The target is the SRCR domain of bovine galectin-3-binding protein: MRLADGGSANQGRVEIYYNGQWGTVCENMWDLTDASVVCRALGFQNATEALGGAAFGPGYGPIMLDEVRCTGTEPSLANCSSLGWMRSNCRHDKDASVICT

The starting binder is a nanobody: QVQLQESGGGLVQAGGSLRLSCAASGNIYRIYTMGWYRQAPGKERELVAGIISGGKPLYADSVKGRFTISRDNAKNTVYLQMNSLKPEDTAVYYCAVIAETDYDYYPAYFYWGQGTQVTVSS

Predicted starting complex, target first:
């Protein structure tokens, strides 16, 4: 899991690695709880923003996760409830992003 | 194709102010981000300030409180108001946008201006 196109290490589009390739996360149900799981998994203390609409620009590859519903204690996004891997009908103009602190 | 035209750079004494502007033109379908990067001699290009999709401004720690970014969406123009300038702010300043150029294209690309020199003398 990594942050892309943010201009600094603490922010950007969320990209996740699955089945040999990098992909993105769709904005549906994307909230601050989900963003906090991402930020902590990357070594930050917390998230300050959960952003959709490709706030840092659209990515490439598959939409890996959609309707992510973390409880906040998961070690990574992969452990959160979702529609399952590569089951999104979103386009990349709905890619999810975070700002970490 | 997207073209970026920067203006407003120049020579200024420490403590002074400059306002940079950058107009984006060409075959633009959608702009996601607009912002400013800078590169001092011997250093890597760094983000100074940006406006992400939805309008939120972001700043590098070194310029917070001194620089203000804004944009005019009707003109596809981004501005950087630089106050309380220091010699350490001396660099070439580059306008950057992430934009789509065709209606159905998904990959947006970074587009860069040619740069404008800002020199802050002590």
């Amino acid at each position: 899991m990594r942050l892309a196109d943010g201009g600094s290490a603490n922010q950007g589009r969320v990209e996740i690695y699955y089945n040999g390739q990098w992909g993105t996360v769709c904005e549906n149900m994307w909230d601050l709880t989900d963003a906090s799981v991402v930020c902590r998994a990357l070594g930050f203390q917390n998230a300050t923003e959960a952003l959709g609409g490709a706030a840092f620009g659209p990515g490439y590859g598959p939409i890996m996760l959609d309707e992510v519903r973390c409880t906040g204690t998961e070690p990574s996004l992969a452990n959160c409830s979702s529609l399952g891997w590569m089951r999104s009908n979103c386009r990349h103009d709905k890619d999810a992003s975070v700002i970490c602190t | 194709q997207v073209q970026l035209q920067e203006s407003g750079g120049g020579l200024v004494q420490a403590g002074g102010s400059l306002r940079l502007s950058c107009a984006a033109s060409g075959n633009i379908y959608r702009i996601y981000t607009m912002g400013w990067y800078r590169q001092a001699p011997g250093k890597e290009r760094e983000l100074v300030a940006g406006i992400i999709s939805g309008g939120k401004p972001l700043y590098a720690d070194s310029v917070k409180g001194r620089f203000t970014i804004s944009r005019d969406n009707a003109k596809n123009t981004v501005y950087l108001q630089m106050n309380s300038l220091k010699p350490e702010d001396t660099a070439v300043y580059y306008c950057a946008v992430i934009a789509e150029t065709d209606y159905d294209y998904y990959p947006a690309y970074f587009y860069w201006g040619q740069g404008t020199q800002v020199t802050v003398s002590s």

The site centres on a target loop running from Gly53 to Tyr60, which presents Phe56 and Pro58 among small alanines and glycines. Around it lie the target's Asp5, Gly7, Gln11, Arg13, Glu49 and Ile99, and a loop bearing Arg91, His92 and Asp93. The nanobody meets the central loop with Tyr32 and Thr33 of CDR1, Ile52, Ser53 and Leu58 of CDR2, and Pro107 and Ala108 of CDR3. Numbering is sequential along each chain, not an antibody scheme, and edits are always to the binder. All structures and binding changes here come from computational prediction, not laboratory measurement.

The first candidate has lysine in place of Ile98, in CDR3, and is predicted to strengthen binding. The isoleucine only grazes the target's Phe56 and Gly57. Lysine lies against Gly57 and forms a salt bridge with target Asp5, which apparently outweighs having the positive charge of target Arg13 nearby. This becomes the current lead, on which further edits are made.

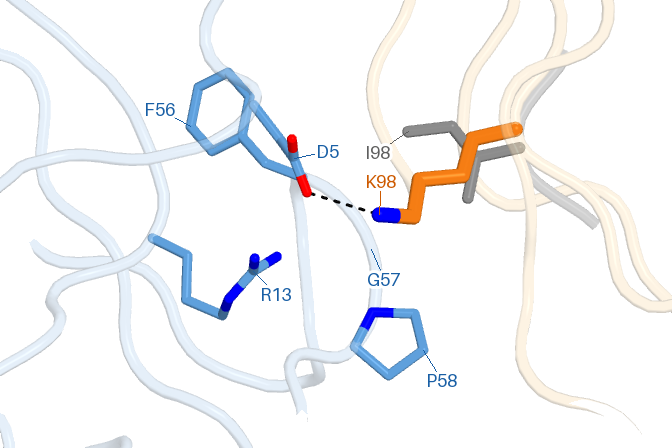
Lysine (orange) in place of Ile98 (gray), with target Asp5, Arg13, Phe56, Gly57 and Pro58 in blue. Dashes in these pictures mark polar contacts in a single prediction; the text counts only contacts that most of the models share.

With tyrosine in place of Leu58, the modelled interaction gets weaker. Leucine sits against the target's Phe56 and Ile99, a natural setting for an aliphatic side chain. Tyrosine keeps Phe56 but trades Ile99 for Gln11, and binder Ser53 loses its packing and backbone hydrogen bond with target Ala55. The larger ring may be nudging CDR2 out of position.

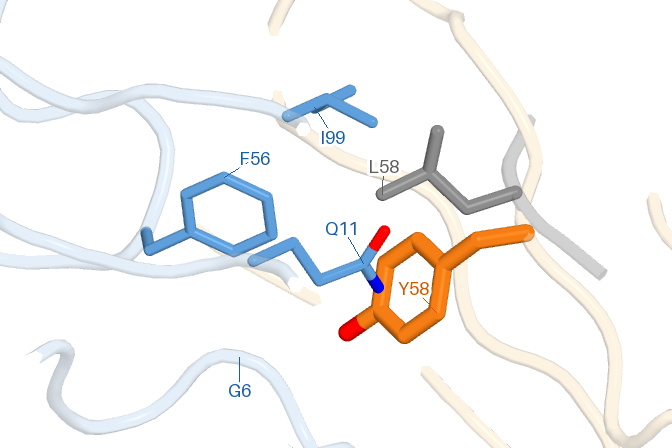
Tyrosine in place of Leu58, with target Gln11, Phe56 and Ile99.

Next come tryptophan in place of Tyr32, glutamine in place of Glu100 and tyrosine in place of Pro107, and the predicted effect is positive. Tryptophan retains the old contacts with target Ala54, Gly57 and Pro58 and also reaches Asp93. In CDR3, Gln100 brushes target Pro58 where glutamate had no lasting contact, and Tyr107 rests on target Tyr60 as proline did. The broader indole is a plausible contributor, but the edits cannot be separated. All three join the current lead.

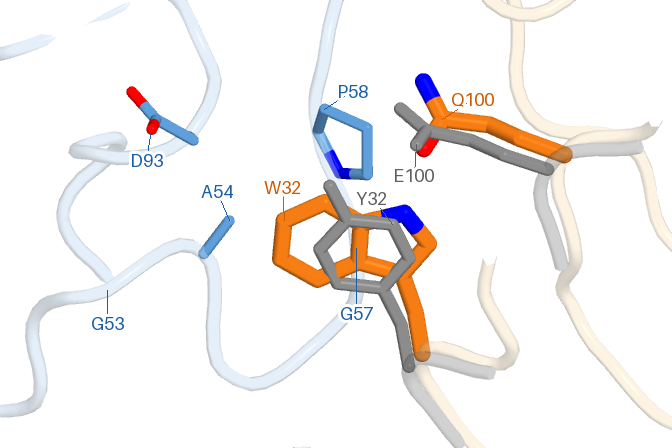
Tryptophan in place of Tyr32 and glutamine in place of Glu100, with target Ala54, Gly57, Pro58 and Asp93.

Serine in place of Thr33 is predicted to be very damaging. Threonine touches the target's Phe56, whereas serine has no consistent partner. The two differ by just a methyl group, so that small nonpolar surface seems to matter greatly.

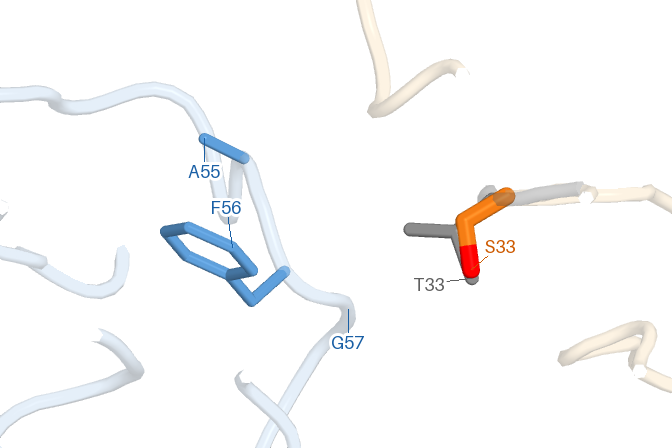
Serine in place of Thr33, with target Ala55, Phe56 and Gly57.

A candidate with threonine in place of Tyr106 and lysine in place of Phe110, both in CDR3, is predicted to be advantageous. Neither new residue does much directly: Thr106 skims target Tyr60, where its predecessor had no stable contact, and Lys110 gives up phenylalanine's contact with target Asp5. Elsewhere, binder Tyr107 leaves Tyr60, while binder Tyr105 settles against the target's Pro58, Arg91 and His92. The benefit probably comes from this rearrangement, and both edits are carried forward.

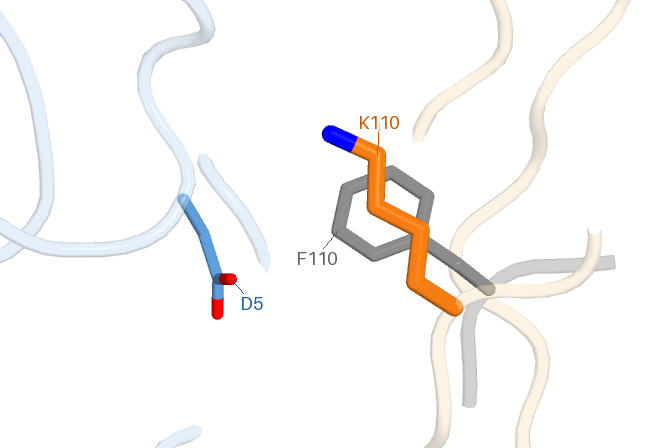
Lysine in place of Phe110, with target Asp5.

Combining leucine in place of Lys56, lysine in place of Leu58 and leucine in place of Ala108 makes the modelled interaction much weaker. In the current lead, Lys56 of CDR2 forms a salt bridge with target Glu49, Leu58 covers a hydrophobic patch, and Ala108 lies on target Pro58 while its backbone hydrogen-bonds to target Tyr60. The variant cannot be placed reliably, so we cannot tell which disturbance counts.

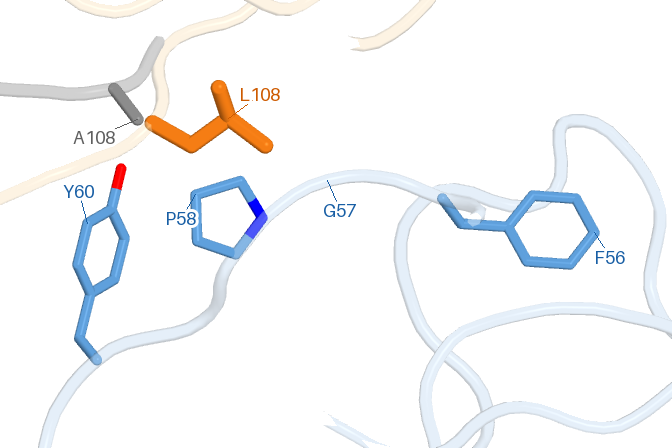
Leucine in place of Ala108, laid onto the earlier design's pose, with target Phe56, Gly57, Pro58 and Tyr60.

Phenylalanine in place of Ile52, isoleucine in place of Ser53 and phenylalanine in place of Tyr105 together have a strongly negative predicted effect. The larger CDR2 residues actually touch more of the target's central loop, and the backbone bond to Ala55 survives. But the nanobody sits differently, and Phe105 holds none of tyrosine's contacts with target Pro58, Arg91, His92 and Asp93. Extra local packing may come at the expense of the overall fit.

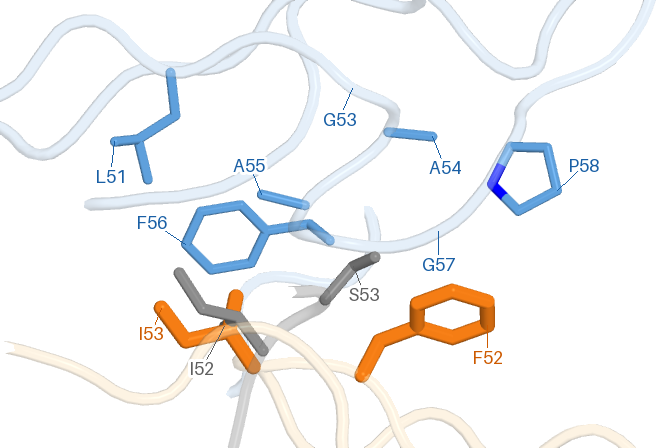
Phenylalanine in place of Ile52 and isoleucine in place of Ser53, with target Ala55, Phe56, Gly57 and Pro58.

Glutamine in place of Ser53 with asparagine in place of Tyr105 is predicted to weaken binding. Gln53 engages target Ala55 as serine does, but Asn105 loses the aromatic ring's contacts. Binder Tyr107 returns to target Tyr60, and Lys98 is no longer close to target Arg13. The missing ring is the likelier cause, though it is not tested alone.

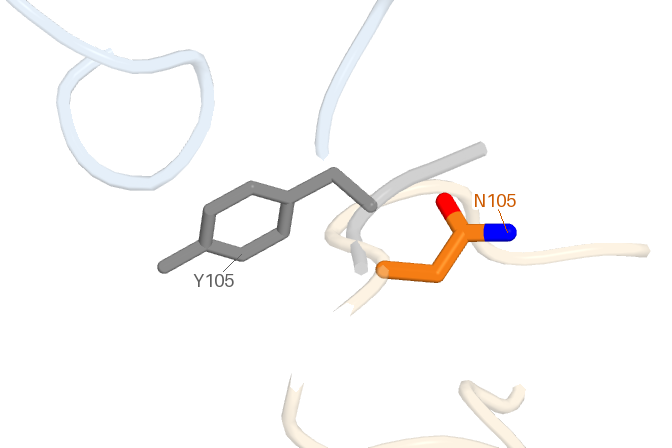
Asparagine in place of Tyr105, with the old binder laid onto the new pose and no target residue near enough to draw.

Leucine in place of Ala108, now on its own, is predicted to weaken binding sharply. It preserves alanine's interactions and adds packing against target Tyr60, and binder Tyr105 gains a hydrogen bond to the backbone of target Asp93. However, binder Lys98 comes off target Gly57. Crowding is possible, but the contacts hardly explain so large an effect.

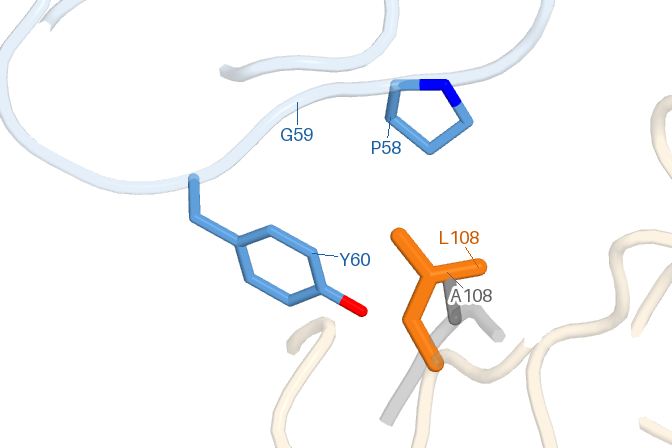
Leucine in place of Ala108, with target Pro58, Gly59 and Tyr60.

For asparagine in place of Leu58, the predicted effect is strongly negative. This polar side chain abandons the target's Phe56 and Ile99 for Gln11. Although binder Lys56 picks up Ile99, Ser53 again lets go of target Ala55, and framework Tyr37 loses target Gly7. As with tyrosine, the result suggests that leucine's fit helps seat CDR2.

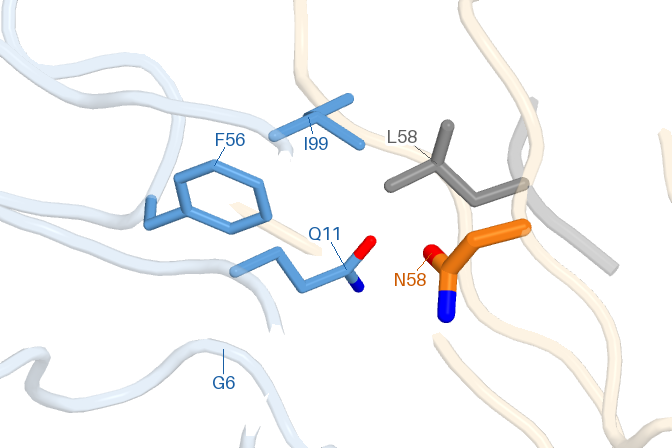
Asparagine in place of Leu58, with target Gln11, Phe56 and Ile99.

Tyrosine in place of Ala108 makes the modelled interaction far weaker. The ring spreads over target Gly57, Pro58 and Tyr60 and hydrogen-bonds to the Pro58 backbone. Just as with leucine, binder Tyr105 gains a bond to target Asp93 while Lys98 loses Gly57. The repetition hints that bulk here competes with the lysine for room.

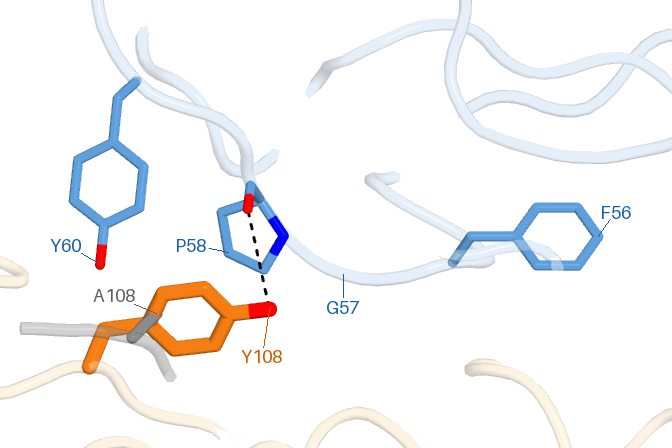
Tyrosine in place of Ala108, with target Phe56, Gly57, Pro58 and Tyr60.

Tryptophan in place of Ile52 is predicted to be highly damaging. Isoleucine fits against the target's Ala55 and Phe56, and an indole may simply be too big there. With no dependable model of the new complex, that remains a guess.

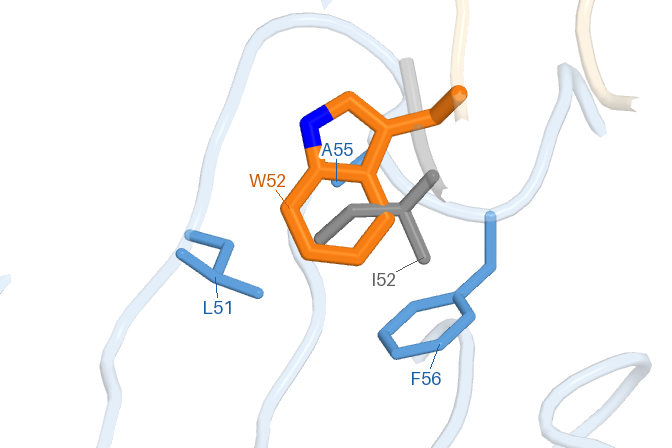
Tryptophan in place of Ile52, with target Leu51, Ala55 and Phe56.

With phenylalanine in place of Ser53 and lysine in place of Ala108, predicted binding falls steeply. Both original residues are small and bring their backbones close enough to bond with the target, at Ala55 and Tyr60 respectively. Large replacements could obstruct that approach, but their positions are too uncertain to interpret.

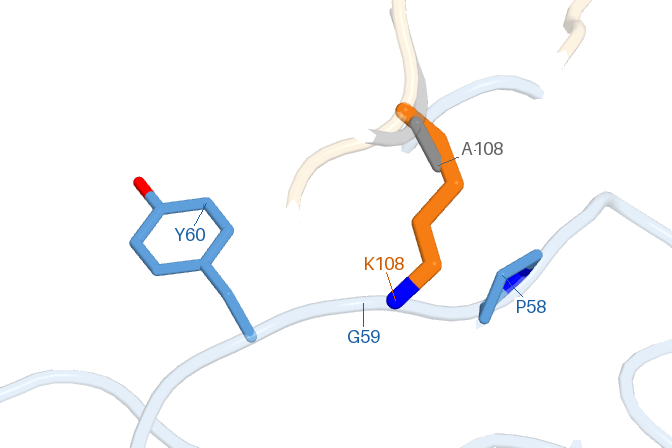
Lysine in place of Ala108, with target Pro58, Gly59 and Tyr60.

Proline in place of Lys98 is predicted to weaken binding greatly. The current lead's lysine runs along target Gly57 and Pro58 and pairs with Asp5. No convincing arrangement emerges for the proline variant, perhaps because proline lacks both reach and charge and also constrains the backbone.

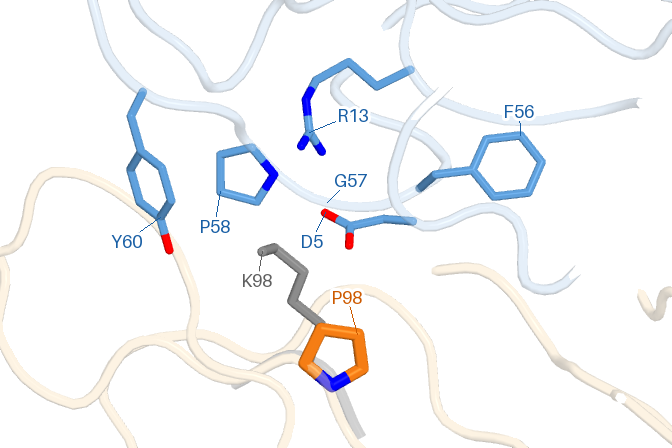
Proline in place of Lys98, laid onto the earlier design's pose, with target Asp5, Arg13, Gly57 and Pro58.

Another candidate carries valine in place of Ile52, histidine in place of Leu58 and valine in place of Thr106, and the modelled interaction gets much weaker. Val52 keeps isoleucine's partners. His58 stays on target Phe56 and hydrogen-bonds to Gln11, but loses Ile99. Val106 drifts from target Tyr60 to glancing contact with Pro58, Gly59 and His92, while binder Tyr105 loses Pro58, His92 and Asp93. Either CDR could be responsible.

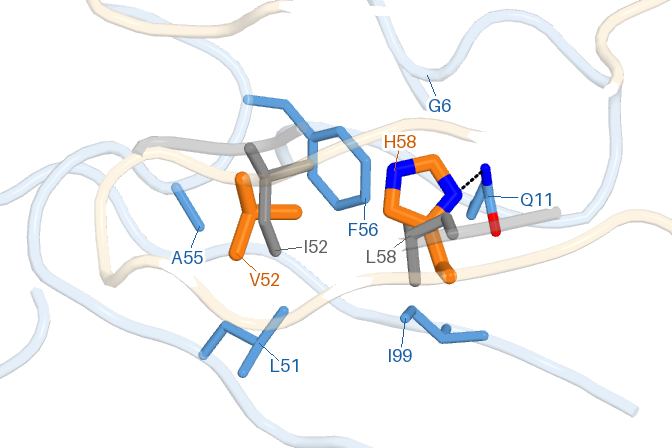
Histidine in place of Leu58 and valine in place of Ile52, with target Gln11, Ala55, Phe56 and Ile99.

Leucine in place of Gln100 with glutamate in place of Tyr109 is predicted to be very damaging. Direct changes are minor: position 100 loses its light touch on target Pro58, and position 109 still grazes target Tyr60. Yet binder Tyr105 leaves the target's Pro58, Arg91 and His92 as Tyr107 returns to Tyr60, suggesting that one or both edits reshape CDR3.

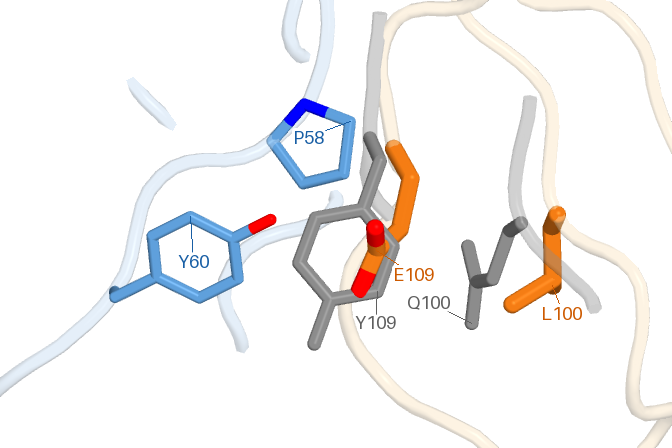
Glutamate in place of Tyr109 and leucine in place of Gln100, with target Pro58 and Tyr60.

Glutamate in place of Lys98, glycine in place of Thr106 and glutamate in place of Tyr109 have a large negative predicted effect. Glu98 sets a negative charge beside target Asp5, presumably turning attraction into repulsion. Positions 106 and 109 lose their faint contact with target Tyr60, the nanobody shifts, and its Tyr105 is again dislodged, so the charge reversal need not be the whole story.

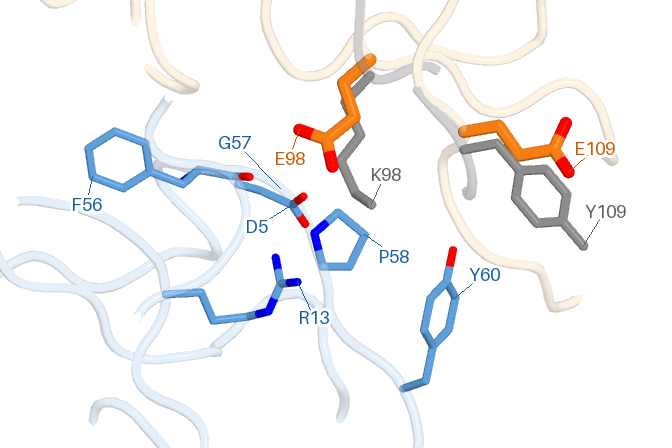
Glutamate in place of both Lys98 and Tyr109, with target Asp5, Arg13, Pro58 and Tyr60.

The best design overall is therefore the fifth candidate, carrying Trp32, Lys98, Gln100, Thr106, Tyr107 and Lys110. Its interface is modelled with confidence, and its predicted binding is far stronger than that of the starting nanobody.

Its sequence is: QVQLQESGGGLVQAGGSLRLSCAASGNIYRIWTMGWYRQAPGKERELVAGIISGGKPLYADSVKGRFTISRDNAKNTVYLQMNSLKPEDTAVYYCAVKAQTDYDYTYAYKYWGQGTQVTVSS

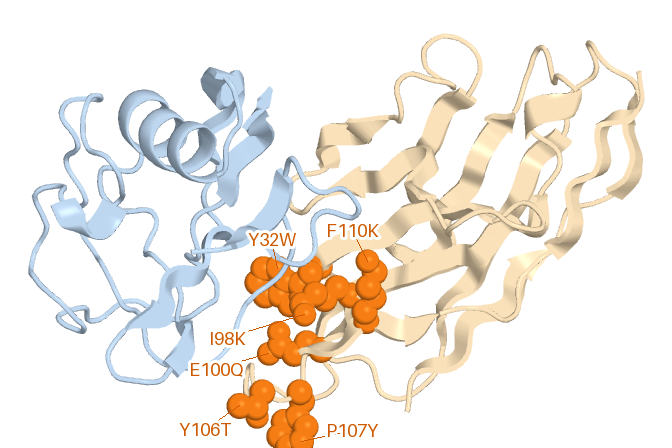
The final complex, with the target pale blue, the binder pale orange and side chains that differ from the start as orange spheres.

The predictions favor a binder that fits closely around the target's Phe56 and Pro58. At Phe56 they prefer modest branched side chains, the binder's Thr33, Ile52 and Leu58, with Ser53 bonding backbone to backbone with target Ala55. Around Pro58 they favor aromatics at binder positions 32 and 105 that also reach the target's Arg91 to Asp93 loop, though that evidence comes from combined edits, and a small alanine at 108. Lysine at 98, paired with target Asp5, is the one gain isolated by a single edit, and the best design also retains binder Lys56 opposite target Glu49.

They disfavor bulk at binder positions 52 and 108, polar or aromatic replacements for Leu58, trimming Thr33, removing Lys98, and CDR3 changes that pull Tyr105 away. On this surface, a side chain that adds contacts of its own can still weaken predicted binding, apparently by displacing its neighbours.